User: The target is DNA gyrase inhibitor from Bacillales, and the binder is a 79-residue miniprotein.

Target sequence: MKIKIENLPNYHIAYVRQVGPYGPQNAQTMGKLKNWAKDNNLLHEKAIILGIAQDHPDTTPPEKCRYDACLVISNNYEIDEAVSKSELPGGKYAIYKVKHTAEDIQQAWDEIFTELLNSGYQIDDRSIFERYSIELVEQDYCEICVPVK

Starting binder: LREEIRELARRYAGRPNALLRLLEAFFAFFRRRGEYVSPEDYRFALREARRFGYRFPDTSPRALFRLFLGREALSRYSR

Here is the predicted structure of the unmutated complex.
């Protein structure tokens, strides 16, 4: 698997937060975000959707784990009460393109840990996320984005 | 407890994907005990890993933990 280094802009995001055990509910939370995006005419061909796990199940009780389903929006977009607004810092990221299947995503995560640690890049203390651009998802791919410095 | 963590670090030293294997075993050890990991024990595990010759970037323990978090949380539930 080949990493690609990319400098990302700051992302402004609208997000729906799930609080509770990670699992099938993550897909339901993503569905809520996508429906909101469709209802607001934001799910266009260049839309970017992110998935972020904020907590680790081995250090956080399952009922307190947070999963954020996110849509990248313009910085002055006015959201409603259905979603929250936040920002993800830009900068240098290691980007891993991976087939959008459970098995390939699991395998990619196993490989990314070792490959990134052997690369000499230092992992930065910013959010790691899965990125879903329409173009790549239509080709059955998604991306794992790891902040580096 | 520290001795068990040290033994895990020794066990995987020099093996392929050594740090990943160590972290998997370390967190599984606490899971079997029904316990959450303290930051102090996690940092101790990383210090022991370096002492046993594990090679990984000078990445903060928190940043390394975020990478492991993504693996455990997103890979299994990101569908």
């Amino acid at each position: 698997m080949k990493i690609k280094i990319e400098n990302l802009p700051n992302y402004h995001i609208a997000y729906v937060r799930q609080v509770g055990p990670y699992g099938p509910q993550n897909a339901q939370t993503m569905g809520k975000l996508k429906n909101w995006a469709k209802d607001n005419n934001l799910l266009h061909e260049k839309a970017i959707i992110l998935g972020i796990a904020q907590d680790h199940p081995d250090t956080t009780p399952p009922e307190k784990c947070r999963y954020d389903a996110c849509l990248v929006i313009s910085n002055n977009y006015e959201i409603d009460e259905a979603v929250s607004k936040s920002e993800l810092p830009g900068g240098k990221y290691a980007i891993y393109k991976v087939k959008h299947t459970a098995e390939d995503i699991q395998q990619a995560w196993d490989e990314i840990f070792t490959e990134l640690l052997n690369s000499g890049y230092q992992i930065d203390d910013r959010s790691i996320f899965e990125r879903y651009s329409i173009e790549l998802v239509e080709q059955d791919y998604c991306e794992i984005c790891v902040p580096v410095k | 407890l520290r001795e068990e963590i040290r033994e895990l670090a020794r066990r995987y030293a020099g093996r392929p994907n050594a740090l990943l294997r160590l972290l998997e075993a370390f967190f599984a050890f606490f899971r079997r005990r029904g316990e959450y990991v303290s930051p102090e024990d996690y940092r101790f595990a990383l210090r022991e890993a370096r002492r046993f010759g594990y090679r990984f970037p000078d990445t903060s323990p928190r940043a390394l933990f975020r990478l492991f978090l993504g693996r455990e949380a997103l890979s299994r539930y990101s569908r």

The structures and the outcomes we discuss are all computed by a model, with nothing measured. The first design puts tyrosine in place of Phe27 and phenylalanine in place of Arg31, both in the binder's helix 2. How does it do?

Reply: It ranks worse than the starting design in the predictions, so the start remains the best design so far. Before the change, the binder's Phe27 packs against the target's Asp58, and its Arg31 forms a salt bridge with that same aspartate. The variant has no reliably modelled pose, so its new contacts are unknown. A likely factor is that phenylalanine has no charge to offer Asp58, but the two mutations can't be separated.

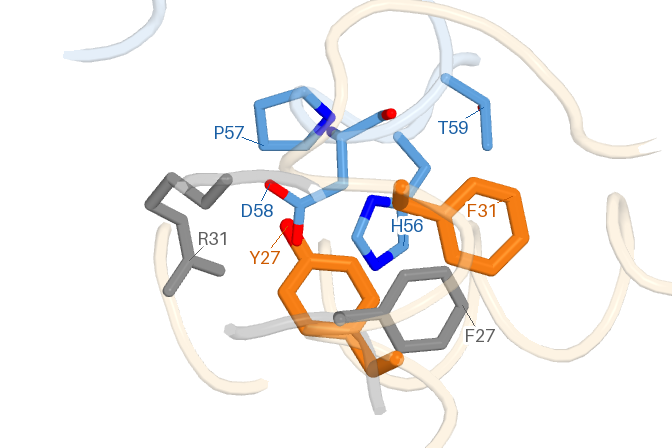
With the old side chains in gray, the new ones in orange and the target in blue, tyrosine in place of Phe27 and phenylalanine in place of Arg31 are laid onto the earlier pose near the target's His56, Pro57, Asp58 and Thr59. The close-ups each come from a single predicted structure, whose polar contacts are dashed; only those that persist from model to model count as bonds in the text.

User: Now helix 4: phenylalanine in place of Arg66, together with lysine in place of Arg71. What is the outcome?

Reply: Predicted affinity is essentially unchanged, and the mutations are not carried forward. In the best design so far, Arg66 pairs with the target's Asp125, while Arg71 lies against Trp109 and pairs with Asp110. Lysine keeps the positive charge at 71, whereas phenylalanine gives it up at 66. The variant's pose is uncertain, so the contacts don't show how the result evens out.

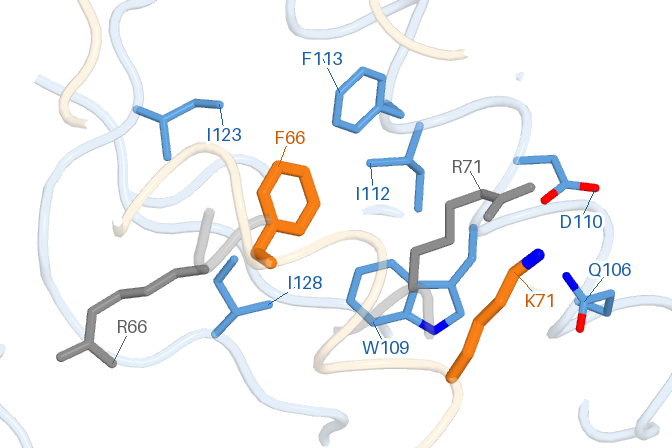
Phenylalanine in place of Arg66 and lysine in place of Arg71 are laid onto the earlier pose, near target residues including Trp109, Asp110 and Phe113.

User: What about leucine in place of Arg66, combined with methionine in place of Arg79 in the C-terminal loop?

Reply: This design scores level with the best so far in the model, and that design stays in place. Leu66 still touches the target's Asp125 but loses the salt bridge. At the other site, Arg79 makes only slight contact with the target's Ala27 and Ala102, while Met79 packs against Met30 and Tyr132 and adds a hydrogen bond from its own backbone to Tyr132. The new contacts may offset the lost charge pairing, though the pair of mutations can't prove it.

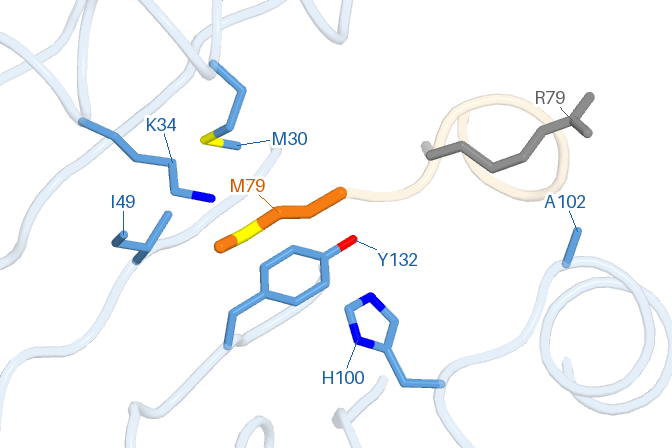
Methionine in place of Arg79 is shown beside the target's Met30, Ala102 and Tyr132.

User: Next is a single mutation in helix 4, arginine in place of Ala73. Does it help?

Reply: No, it is computed to be unfavorable, and Ala73 stays. That alanine rests against the target's Tyr22. No dependable pose emerges for the arginine variant, so any replacement contacts are unknown. Arginine is much larger and charged, which probably suits this spot less well than a small, nonpolar side chain.

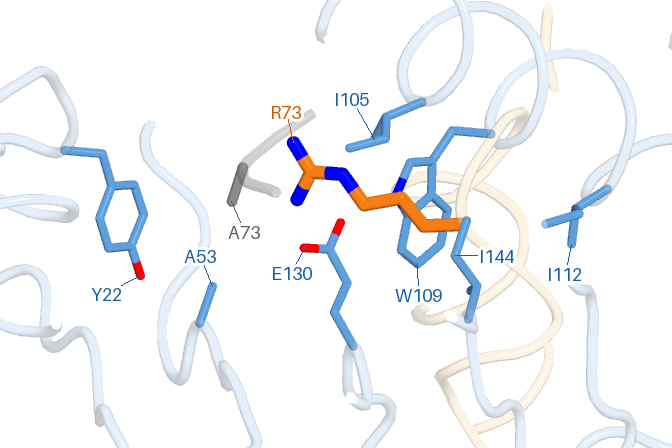
Arginine in place of Ala73 is laid onto the earlier pose near the target's Tyr22, Trp109 and Glu130.

User: Also in helix 4, alanine in place of Gly70. Where does that land?

Reply: It ranks better in the predictions and becomes the best design so far, so Ala70 is carried forward. Gly70 hardly meets the target's Trp109, but Ala70 packs on both Trp109 and Ile128. The added methyl group probably supplies nonpolar contact that glycine, with no side chain, can't.

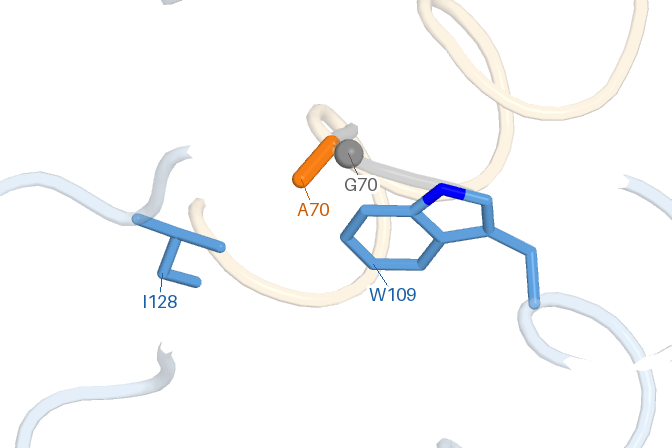
Alanine in place of Gly70 is shown against the target's Trp109 and Ile128.

User: With Ala70 in place, the next design has methionine in place of Tyr36, in a loop, and leucine in place of Phe68, in helix 4. What happens?

Reply: Predicted affinity increases, and both mutations are kept in the new best design. Met36 holds the same contacts Tyr36 had, with the target's Asp58, Thr59, Thr60 and Pro61. Leu68 keeps its contact with Phe113 but gives up His56, which the binder's Phe27 now touches instead. Nonpolar side chains appear to serve at both positions, but the gain can't be assigned to either mutation.

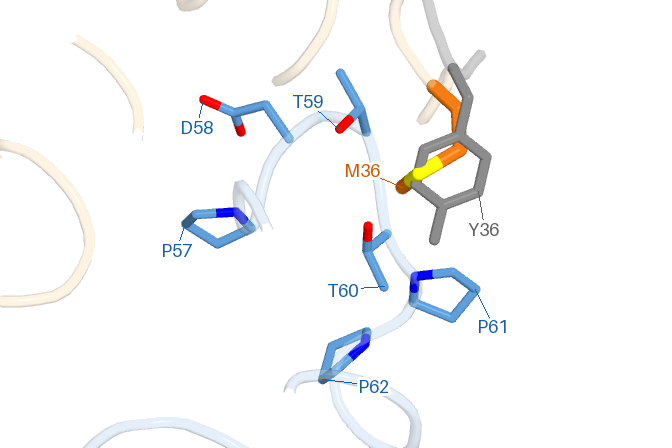
Methionine in place of Tyr36 is shown along the target's Asp58, Thr59, Thr60 and Pro61.

User: Then leucine in place of Tyr77, in the C-terminal loop. Better or worse?

Reply: Better: the model scores it above the best design so far, and Leu77 is carried forward. Tyr77 packs on the target's Tyr22, Gly23 and Asn26. Leu77 keeps Tyr22 and Asn26 and trades Gly23 for Tyr67. The binder's Arg76 also gains contact with Pro57, while its Leu74 loses contacts with Ala53, Tyr67 and Trp109. Leucine's nonpolar side chain seems well matched to the two tyrosines, though the contact changes are mixed.

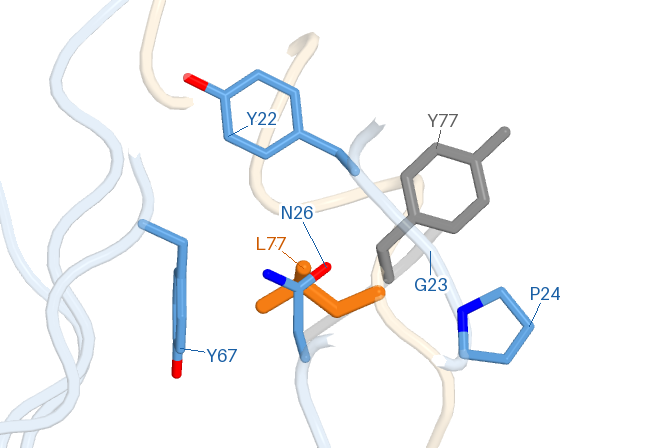
Leucine in place of Tyr77 is shown near the target's Tyr22, Asn26 and Tyr67.

User: What does glutamine in place of Leu69 do, in helix 4?

Reply: The prediction hardly moves, so Leu69 stays. It packs on the target's Ala53, Gln54, Asp55 and His56. Gln69 still packs on Asp55 and His56, and its side chain hydrogen-bonds to the backbone of Ala53 and Gln54. Those polar contacts probably make up for the lost nonpolar ones, which suggests that this site tolerates either kind.

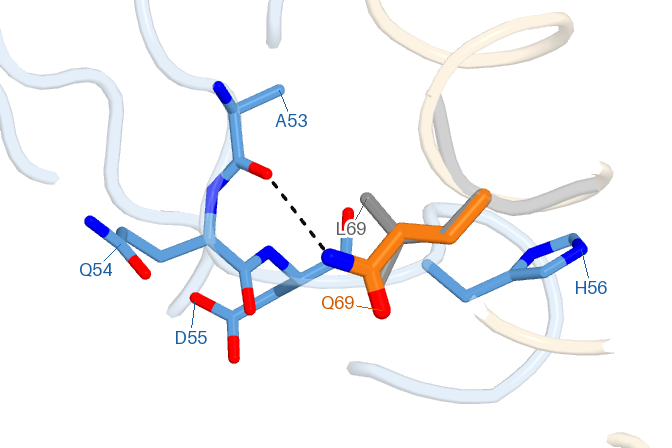
Glutamine in place of Leu69 is shown along the target's Ala53, Gln54, Asp55 and His56.

User: At the same position, tyrosine in place of Leu69, now paired with valine in place of Ala73. How does this one rank?

Reply: It ranks far worse in the model, and neither mutation is kept. Leu69 has the four contacts just described, and Ala73 packs on the target's Tyr22. With no trustworthy pose for the variant, what replaces them is unknown. Both new side chains are bulkier, so crowding is a reasonable suspicion, but which one does the harm stays open.

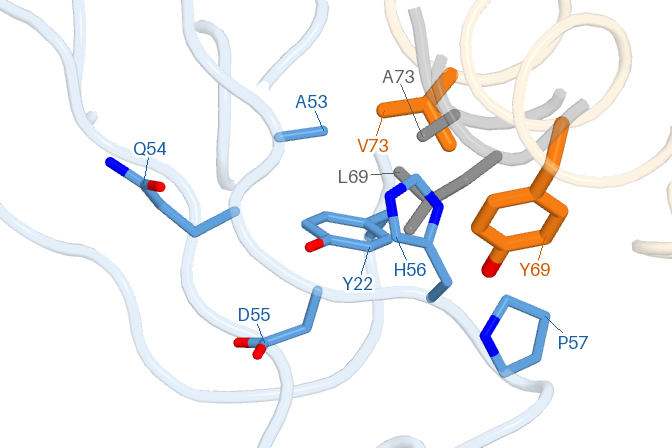
Tyrosine in place of Leu69 and valine in place of Ala73 are shown near the target's Tyr22, Ala53 and His56.

User: Further along helix 4, asparagine in place of Leu74 and phenylalanine in place of Arg76. What is predicted?

Reply: A large drop in affinity, so Leu74 and Arg76 remain. In the best design so far, Leu74 packs on the target's Glu130, and Arg76 on Tyr22 and Pro57. The variant's pose is unreliable. Asparagine swaps a nonpolar side chain for a polar one, and phenylalanine removes a positive charge; either could contribute.

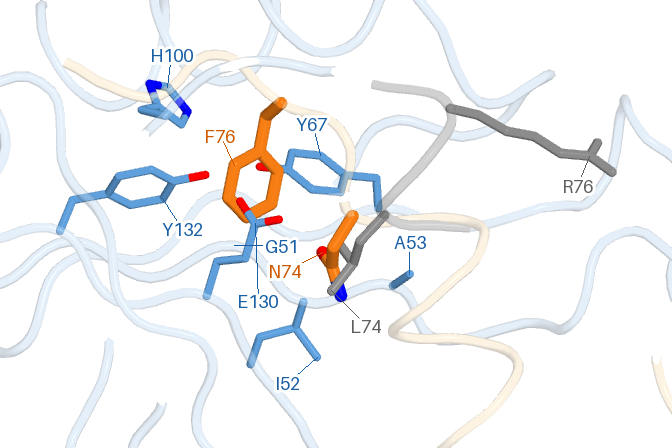
Asparagine in place of Leu74 and phenylalanine in place of Arg76 are laid onto the earlier pose near the target's Ala53, Tyr67 and Glu130.

User: Another pair in that helix: serine in place of Arg66 and proline in place of Leu74. What is the result?

Reply: This design is expected to hurt binding badly, and it is dropped. Arg66 pairs with the target's Asp125 and also touches Arg126, while Leu74 packs on Glu130. No firm pose is available for the variant. Proline tends to disrupt helices, so it is the likelier culprit, especially as other replacements of Arg66 leave the ranking level, each alongside a second mutation.

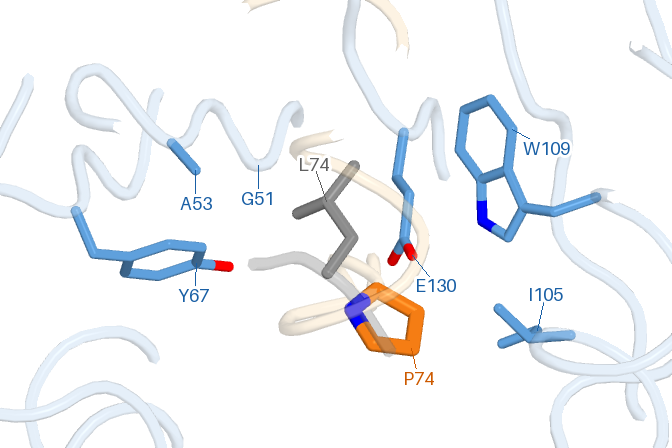
Proline in place of Leu74 is laid onto the earlier pose near the target's Tyr67, Trp109 and Glu130.

User: Now tyrosine in place of Asn17, in a loop, with histidine in place of Glu72, in helix 4. How does it score?

Reply: Far below the best design so far, by the model's estimate, so both original residues stay. Asn17 hydrogen-bonds to the target's Thr114 and to the backbone of Asp110; Tyr17 only packs on Thr114. The binder's Arg21 also loses its salt bridge with Asp110. His72, by contrast, gains a hydrogen bond to Asp58, where Glu72 had placed like charges close together. The losses around Asn17 may outweigh that gain, but the mutations aren't tested apart.

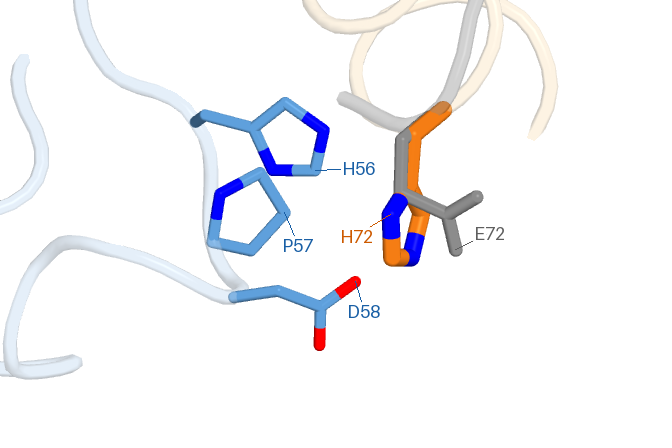
Histidine in place of Glu72 is shown beside the target's His56, Pro57 and Asp58.

User: Two loop positions next: phenylalanine in place of Arg55 and proline in place of Leu77. What do the predictions say?

Reply: They put this design far behind, and it is not adopted. Arg55 packs on the target's Leu117 and hydrogen-bonds to that residue's backbone and to Asn118. Leu77 packs on Tyr22, Asn26 and Tyr67. The variant's placement is uncertain. Phenylalanine can't replace the arginine side chain's hydrogen bonds, which may be part of the cost, but proline's share is unknown.

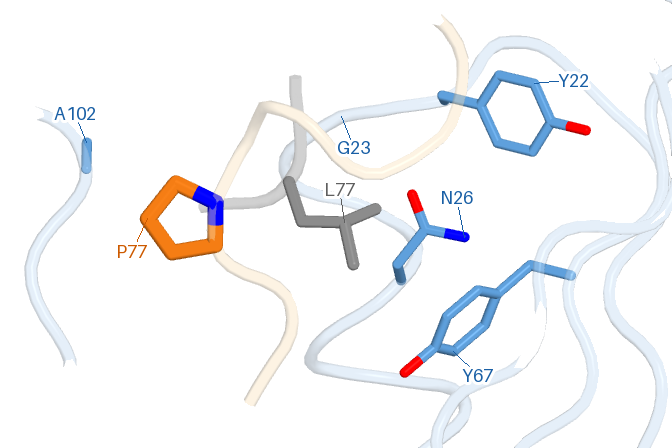
Proline in place of Leu77 is laid onto the earlier pose near the target's Tyr22, Asn26 and Tyr67.

User: Back to position 68 in helix 4, with tyrosine in place of Leu68 as the only mutation. What follows?

Reply: Predicted affinity decreases sharply, and Leu68 is retained. Leu68 makes only light contact with the target's His56, and Tyr68 actually packs on Phe113. Elsewhere, though, the binder's Leu19 loses Phe113, Phe27 loses His56 and Val37 loses Thr59. The larger side chain may disturb its surroundings, costing more than its own contact brings.

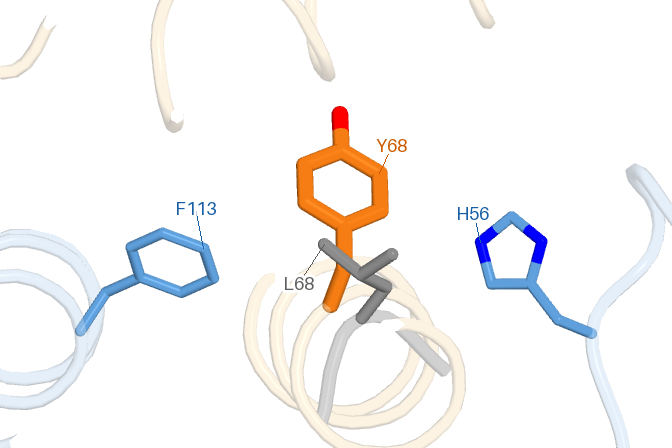
Tyrosine in place of Leu68 is shown near the target's His56 and Phe113.

User: And methionine in place of Val37, in the loop?

Reply: It is computed to be unfavorable, so Val37 stays. Val37 packs on the target's Thr59 and shares a backbone-to-backbone hydrogen bond with Asp58. Met37 still packs on Thr59, but that hydrogen bond is gone. Its loss probably explains the lower rank, since the nonpolar contact survives.

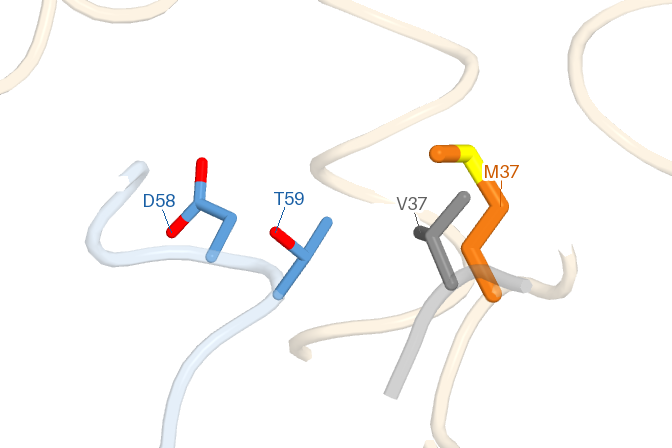
Methionine in place of Val37 is shown beside the target's Asp58 and Thr59.

User: Then two mutations in helix 4: alanine in place of Pro61 and phenylalanine in place of Leu67. Where does this design rank?

Reply: Above the best design so far in the predictions, so both mutations are carried forward. Position 61 has no steady target contact before or after. Leu67 packs on the target's Trp109, Phe113, Leu116, Ile128 and Val146; Phe67 gives up Val146 but adds Ile112 and Ile123. Asn17 also gains contacts with Leu116 and Leu117, while Arg21 loses its salt bridge with Asp110. The larger aromatic side chain plausibly fills this nonpolar region better, though alanine's part isn't isolated.

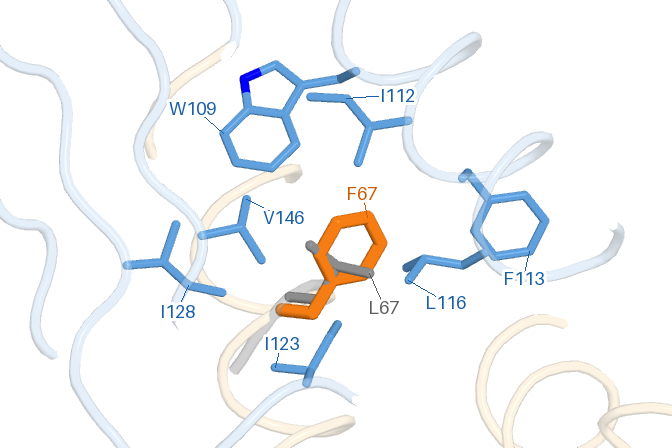
Phenylalanine in place of Leu67 is shown among the target's Trp109, Ile112, Phe113, Ile123 and Ile128.

User: Which design is the best overall?

Reply: It is this one, with Met36, Ala61, Phe67, Leu68, Ala70 and Leu77, and it is predicted to rank far better than the start.

Final binder: LREEIRELARRYAGRPNALLRLLEAFFAFFRRRGEMVSPEDYRFALREARRFGYRFPDTSARALFRFLLAREALSRLSR

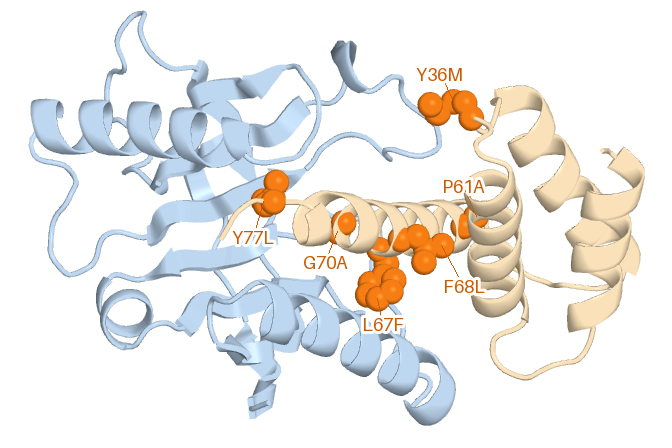
The whole final complex shows the target in pale blue and the binder in pale orange, with the side chains that differ from the start as orange spheres.

User: So what does this target want from a binder?

Reply: The predictions favor a mostly nonpolar helix 4 against the target's Trp109, Phe113, Ile123 and Ile128. Phenylalanine suits position 67, in a pair that improves the ranking, and alanine beats glycine at 70. Leucine looks right at 68, where tyrosine is expected to hurt. At 73, small alanine is safest: arginine ranks worse, and valine fails alongside another mutation. Leucine also seems worth keeping at 74, since both designs that replace it fall far behind, though each carries a second mutation.

Around the target's Asp58, the predictions favor methionine at 36, valine at 37 and, more tentatively, arginine at 31. Position 69 accepts leucine or glutamine, while tyrosine is doubtful. Leucine is preferred to tyrosine at 77, and proline there is a risk. Arg66 pairs with Asp125, yet two designs without it rank level, so that charge may be replaceable. Asn17 and Arg55 are best left alone until their mutations are tested singly.